The site on this archaeal RidA family protein is built mostly from loops, where exposed backbone groups lie among leucine, proline and phenylalanine side chains and a few charged residues. A binder has to cover the nonpolar surface while compensating the polar groups for the water they lose. The binder examined here is a 118-residue nanobody. All structures and changes in binding are computed, not measured.

Target sequence: MKKEAVKTGPAPLGLPFSPAVRFGELLFVSGQGPIDKSGKVILGDITTQTKATLENLKRILEAAGSNMDCVLQTTVYLRDLAEYSGMNEAYSSFFHDPKPARTTVQAGNLLFGMKVEVQGIAYVPEKQKQ

Starting nanobody sequence: QVQLVESGGGMVQPGGSLRLSCAASGFVFEEYYMSWVRRAPGKGPEWVSTIYGGFNYINYADSVKGRFTISRDNAKNTLYLQMNSLKPEDTALYYCAALLMAYGFNHWGQGTQVTVSS

Numbering runs sequentially along each chain and follows no antibody scheme. Each variant is made from, and compared with, the best design so far, called the parent.

## Phe105Asp

Binder Phe105, in CDR3, rests against target Ile35, Asp36, Lys37 and Arg59. Computationally, the binder carrying Phe105Asp binds comparably to the parent, which is retained. Aspartate only grazes target Lys37 and Arg59, and several contacts shift elsewhere. Attraction to these basic residues may offset the lost ring packing.

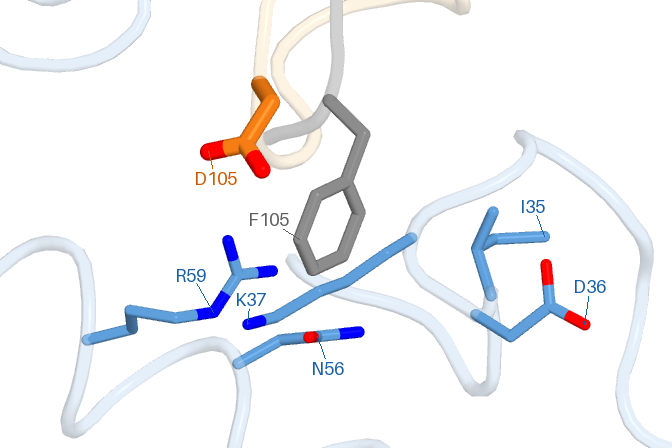
Phe105Asp, with the old side chain in gray, the new one in orange, and target Ile35, Asp36, Lys37, Asn56 and Arg59 in blue. Only one of the repeated predictions is pictured each time, with dashes for its possible hydrogen bonds; the text goes by what most predictions agree on, which may be fewer bonds.

## Leu99Glu

Binder Leu99, in CDR3, contacts target Leu13 and Leu15. With Leu99Glu, the binder ends up with far better predicted binding, and this variant becomes the parent. Glutamate touches only Leu15, while binder Ser35 and Ala97 gain packing against target Leu13. Binder Trp108 also reaches target Ala11, although binder Tyr103 loses some contacts. Removing the branched leucine may let the target loop settle more closely against the nanobody.

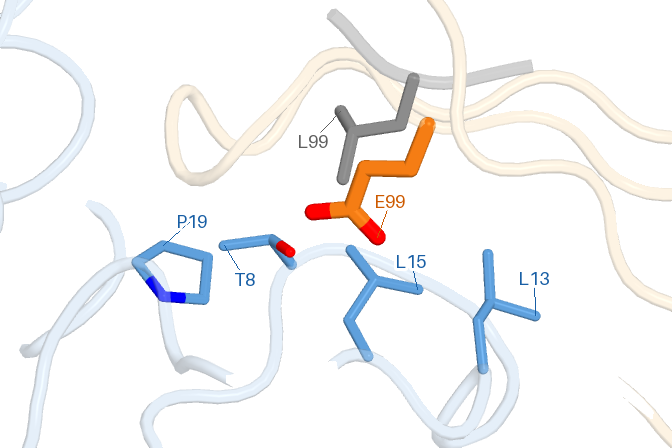
Leu99Glu beside target Thr8, Leu13, Leu15 and Pro19.

## Leu100Val

In the parent, CDR3 residue Leu100 lies against target Phe112. With Leu100Val in place, the modelled binder appears to underperform the parent, so leucine stays. Valine still touches Phe112 and adds target Gly39, and binder Tyr32 gains a hydrogen bond to the backbone of target Ser38. These contacts do not explain the decline.

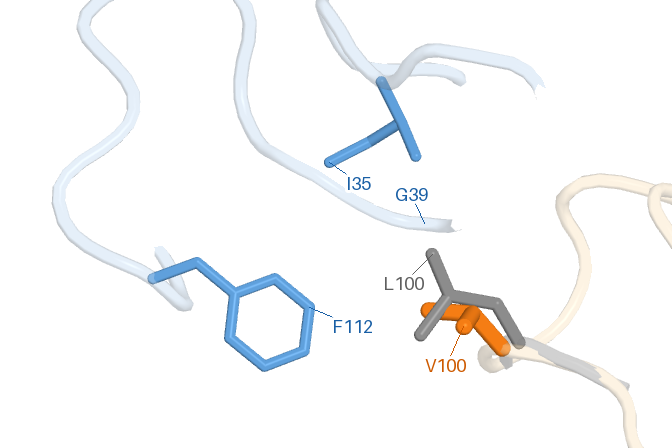
Leu100Val beside target Ile35, Gly39 and Phe112.

## Tyr57Leu

Binder Tyr57, in CDR2, hydrogen-bonds to the backbone of target Gly14 and covers target Pro16. Tyr57Leu sends predicted binding sharply downward and is not kept. Leucine makes no stable contact with the target. Aromatic rings often stack well on proline, and a shorter aliphatic side chain probably cannot reproduce that fit.

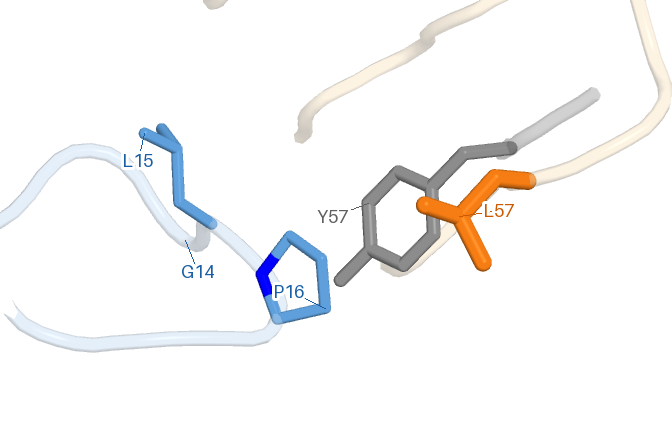
Tyr57Leu with target Gly14, Leu15 and Pro16.

## Ala98Leu

Binder Ala98, at the base of CDR3, makes only marginal contact with target Leu13. When the Ala98Leu variant is assessed, it is predicted to bind much less strongly than the parent and is set aside. No reliable bound arrangement emerges, so its contacts are unknown. The larger side chain may disturb the conformation of CDR3.

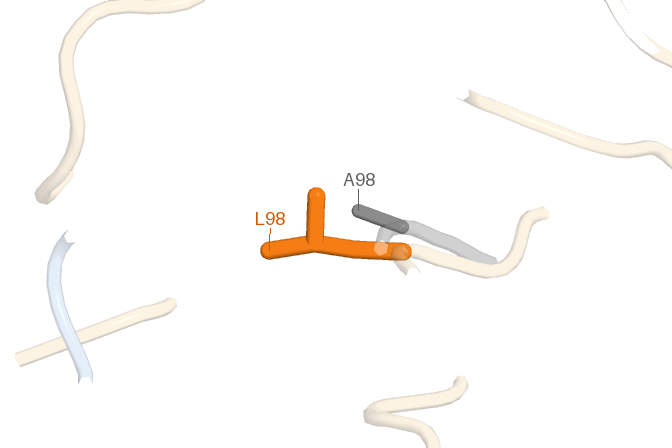
Ala98Leu laid onto the parent's pose, with no target residue close enough to be drawn.

## Leu100Asn

Leu100Asn puts a polar amide in place of the CDR3 leucine that meets target Phe112. The variant is expected to bind far less avidly than the parent and is dropped. Its placement on the target is too uncertain to assign contacts. Together with the valine result, this suggests that both the shape and the nonpolar character of leucine matter.

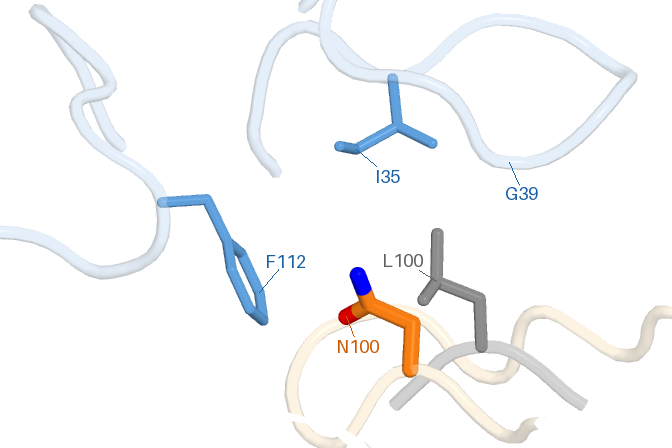
Leu100Asn with target Ile35, Gly39 and Phe112.

## Glu31Gln

Binder Glu31, in CDR1, also leans on target Phe112. In the computed comparison, the binder carrying Glu31Gln binds much like the parent, which is unchanged. Glutamine preserves the contact, suggesting that the negative charge contributes little.

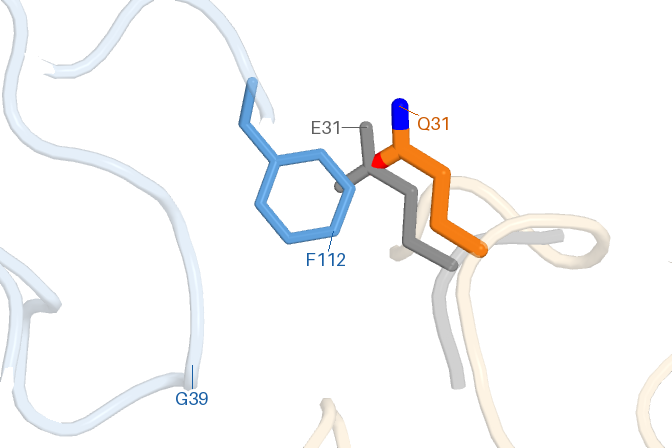
Glu31Gln near target Gly39 and Phe112.

## Tyr32Phe

Binder Tyr32, in CDR1, hydrogen-bonds to the backbone of target Gly39. With Tyr32Phe, which removes the hydroxyl, the binder ends up binding better in the prediction, and the mutation is carried forward. The ring now sits against target Ser38, and binder Val28 gains contact with target Gly39, while binder Met101 loses target Phe17. The hydrogen bond may have been worth less than the packing that replaces it.

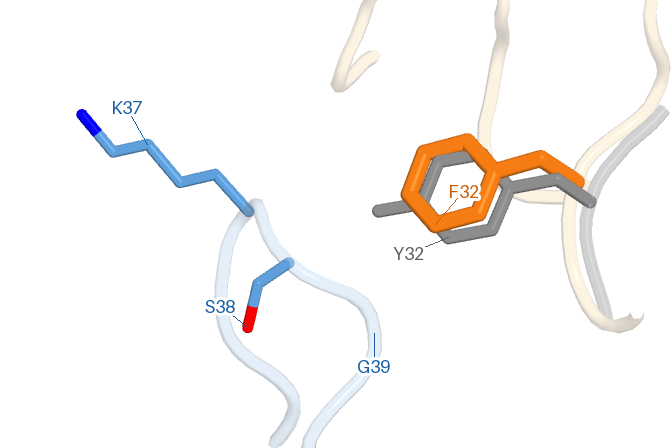
Tyr32Phe beside target Lys37, Ser38 and Gly39.

## Thr50Ile

Binder Thr50, in CDR2, hydrogen-bonds to the backbone of target Leu13 and touches target Gly14. With Thr50Ile in place, the binder appears to match the parent in predicted binding, and threonine is retained. Isoleucine gives up the hydrogen bond but contacts target Gly14 and Leu15, plausibly an even trade.

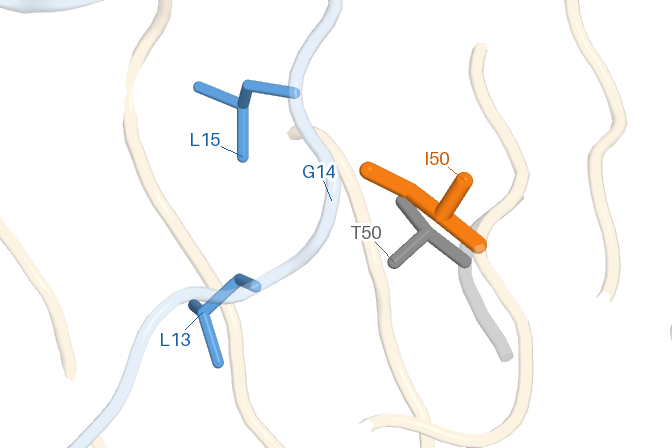
Thr50Ile beside target Leu13, Gly14 and Leu15.

## Gly104Asn

Binder Gly104, in CDR3, lies just within reach of target Thr8, Pro19, Arg59 and Ile60. For Gly104Asn, the direction of predicted binding is steeply downward, and glycine stays. Asparagine contacts target Thr8 and Ile60, and binder Glu99 now touches target Leu13. The added contacts may reflect crowding in a space with little room for a side chain.

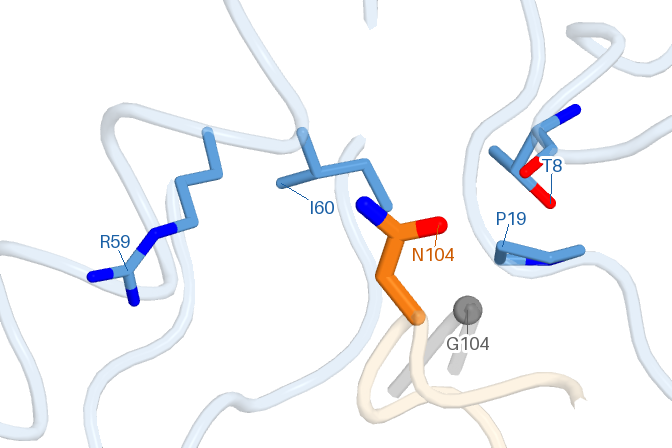
Gly104Asn among target Thr8, Pro19, Arg59 and Ile60.

## Gly104Ser

Gly104Ser places a smaller side chain at the same lightly contacting binder position. Assessed against the target, this variant is computed to bind much less strongly than the parent and is not kept. Serine touches target Thr8, and binder Glu99 again meets target Leu13. Since even serine is costly, CDR3 probably needs either the minimal size of glycine or its backbone freedom.

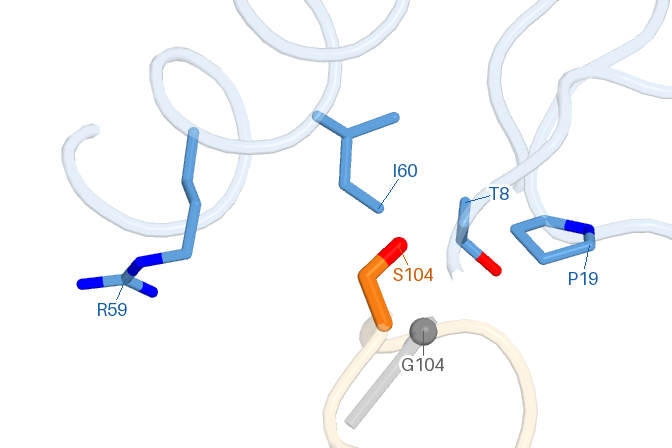
Gly104Ser among target Thr8, Pro19, Arg59 and Ile60.

## Tyr57Phe

Tyr57Phe removes the hydroxyl from the CDR2 tyrosine that engages target Gly14 and Pro16. The variant is expected to bind about as well as the parent, which keeps its place. Phenylalanine loses the hydrogen bond but stays on Pro16, implying that the ring supplies most of this position's contribution.

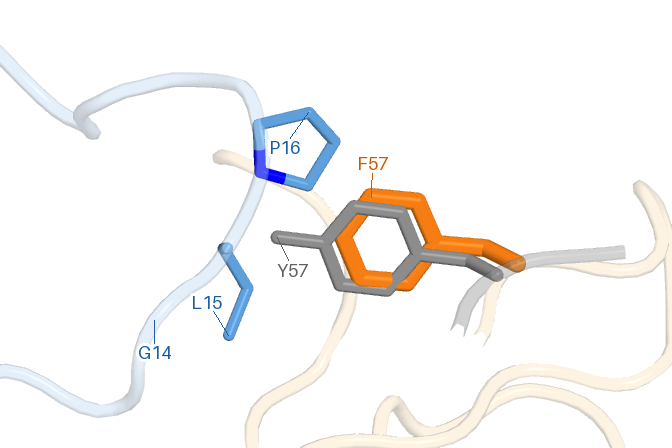
Tyr57Phe with target Gly14, Leu15 and Pro16.

## Tyr57Ile

Tyr57Ile exchanges the same tyrosine, with its contacts to target Gly14 and Pro16, for a branched aliphatic residue. Computationally, this binder compares unfavorably with the parent and is set aside. Like leucine, isoleucine finds no lasting contact with the target, so hydrophobicity alone seems unable to replace the ring.

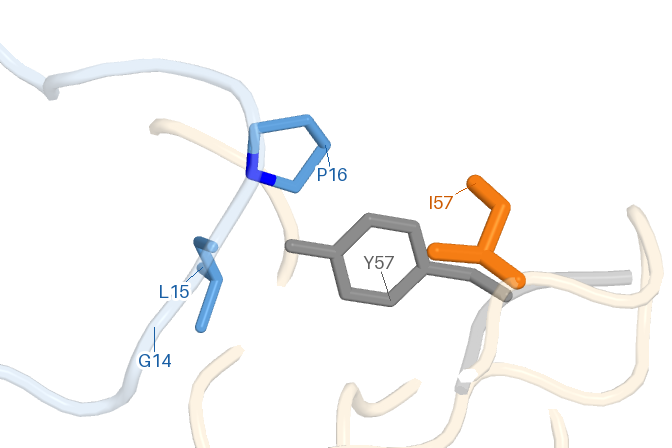
Tyr57Ile with target Gly14, Leu15 and Pro16.

## Ala102Ser

Binder Ala102, in CDR3, touches target Phe17 and hydrogen-bonds through its own backbone to target Gln32. As for Ala102Ser, predicted binding ends up about where it was, and alanine remains. Serine keeps the Phe17 contact without the hydrogen bond. Its similar size may be why it is tolerated.

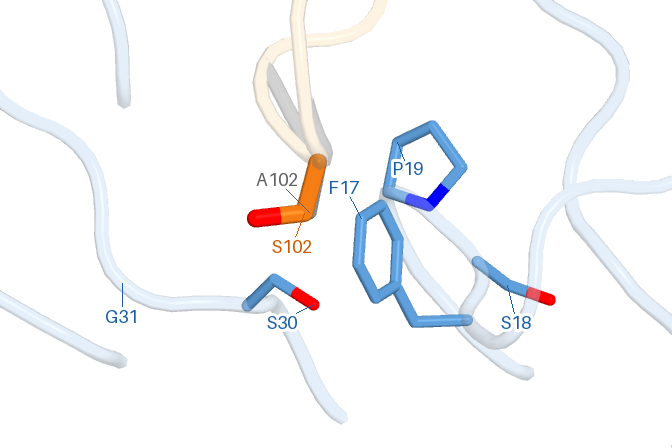
Ala102Ser near target Phe17, Ser18, Pro19, Ser30 and Gly31.

## Glu31Asn

Glu31Asn shortens and neutralizes the CDR1 side chain that rests on target Phe112. With this mutation in place, the binder is predicted to outbind the parent and replaces it. Asparagine keeps the Phe112 contact and adds a hydrogen bond to the backbone of target Gly39. Because glutamine makes no clear difference, the gain probably comes from the placement of the shorter amide more than from the loss of charge.

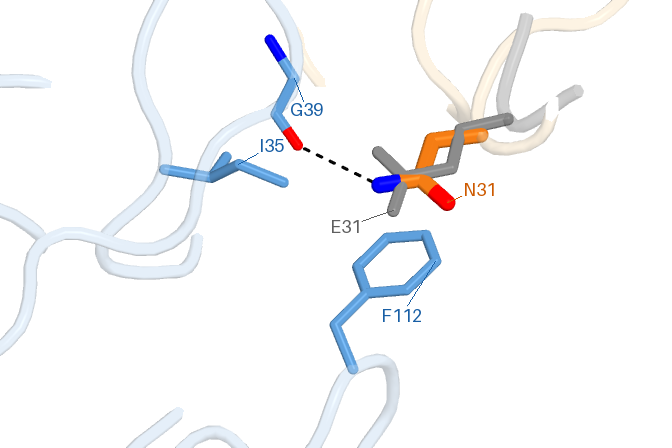
Glu31Asn near target Ile35, Gly39 and Phe112.

## Tyr103Lys

Binder Tyr103, in CDR3, nestles against target Gln32, Ile35 and Met114, and its backbone hydrogen-bonds to target Arg59. Tyr103Lys moves predicted binding far downward and is not adopted. Lysine keeps these interactions except the one with Met114, and adds a hydrogen bond to the backbone of target Gly31. That bond probably cannot repay the loss of the broad ring and the cost of partly burying a charge.

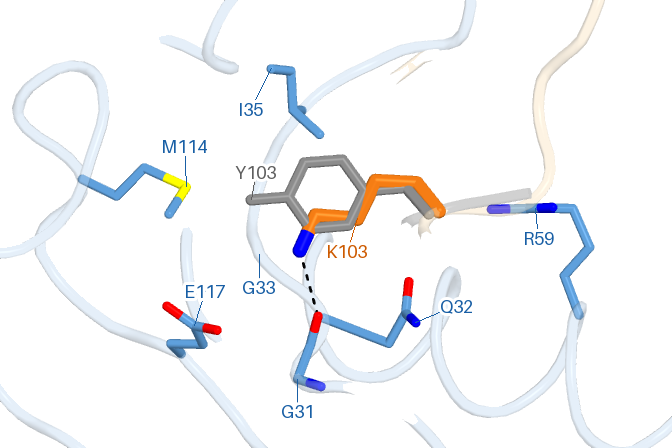
Tyr103Lys among target Gly31, Gln32, Ile35, Arg59, Met114 and Glu117.

## Glu99Asp

Binder Glu99, in CDR3, contacts target Leu15, and Glu99Asp shortens it by one methylene group. On assessment, the variant is predicted to bind much less strongly than the parent, so glutamate stays. Aspartate touches target Leu13 as well as Leu15, and binder Thr50 loses contact with target Gly14. Charge alone is evidently insufficient. Aspartate and leucine both branch closer to the backbone than glutamate does, and both may crowd target Leu13.

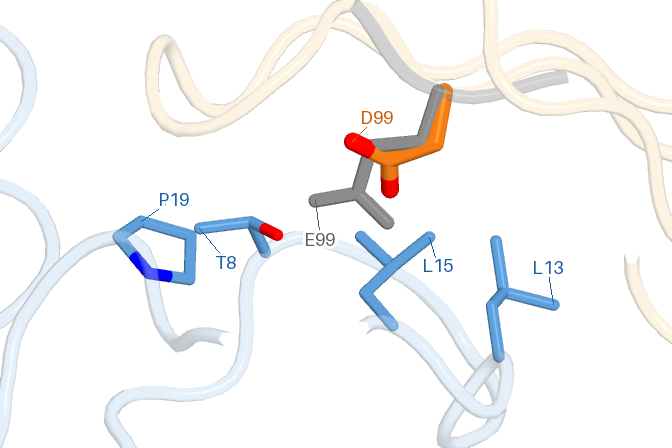
Glu99Asp beside target Thr8, Leu13, Leu15 and Pro19.

## Final design and site preferences

The best design carries Glu31Asn+Tyr32Phe+Leu99Glu. It is predicted to bind far better than the starting nanobody, and its interface is modelled with confidence.

Final nanobody sequence: QVQLVESGGGMVQPGGSLRLSCAASGFVFENFYMSWVRRAPGKGPEWVSTIYGGFNYINYADSVKGRFTISRDNAKNTLYLQMNSLKPEDTALYYCAAELMAYGFNHWGQGTQVTVSS

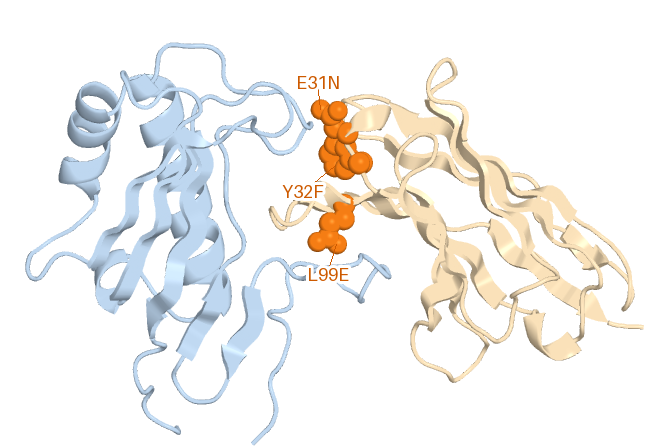
The whole final complex, with the target in pale blue, the binder in pale orange and the side chains of Glu31Asn+Tyr32Phe+Leu99Glu as orange spheres.

Along the target loop from Pro10 to Phe17, the predictions favor glutamate at binder position 99 and an aromatic ring, tyrosine or phenylalanine, at 57. Binder Tyr33, Ser35, Trp47 and Trp108 also line this loop, although no variant tests them. Around target Ser38, Gly39 and Phe112, the favored binder residues are a short amide at 31, phenylalanine at 32 and leucine at 100. Further along CDR3, the preference is for tyrosine at 103 and glycine at 104, while positions 50, 102 and 105 each tolerate the one substitution tried.

The changes to avoid in the binder, on these predictions, are aliphatic residues at 57, added bulk at 98 or 104, leucine or aspartate at 99, valine or asparagine at 100, and lysine at 103. Side-chain shape and reach appear to be a better guide at this site than the mere presence of an extra contact or hydrogen bond.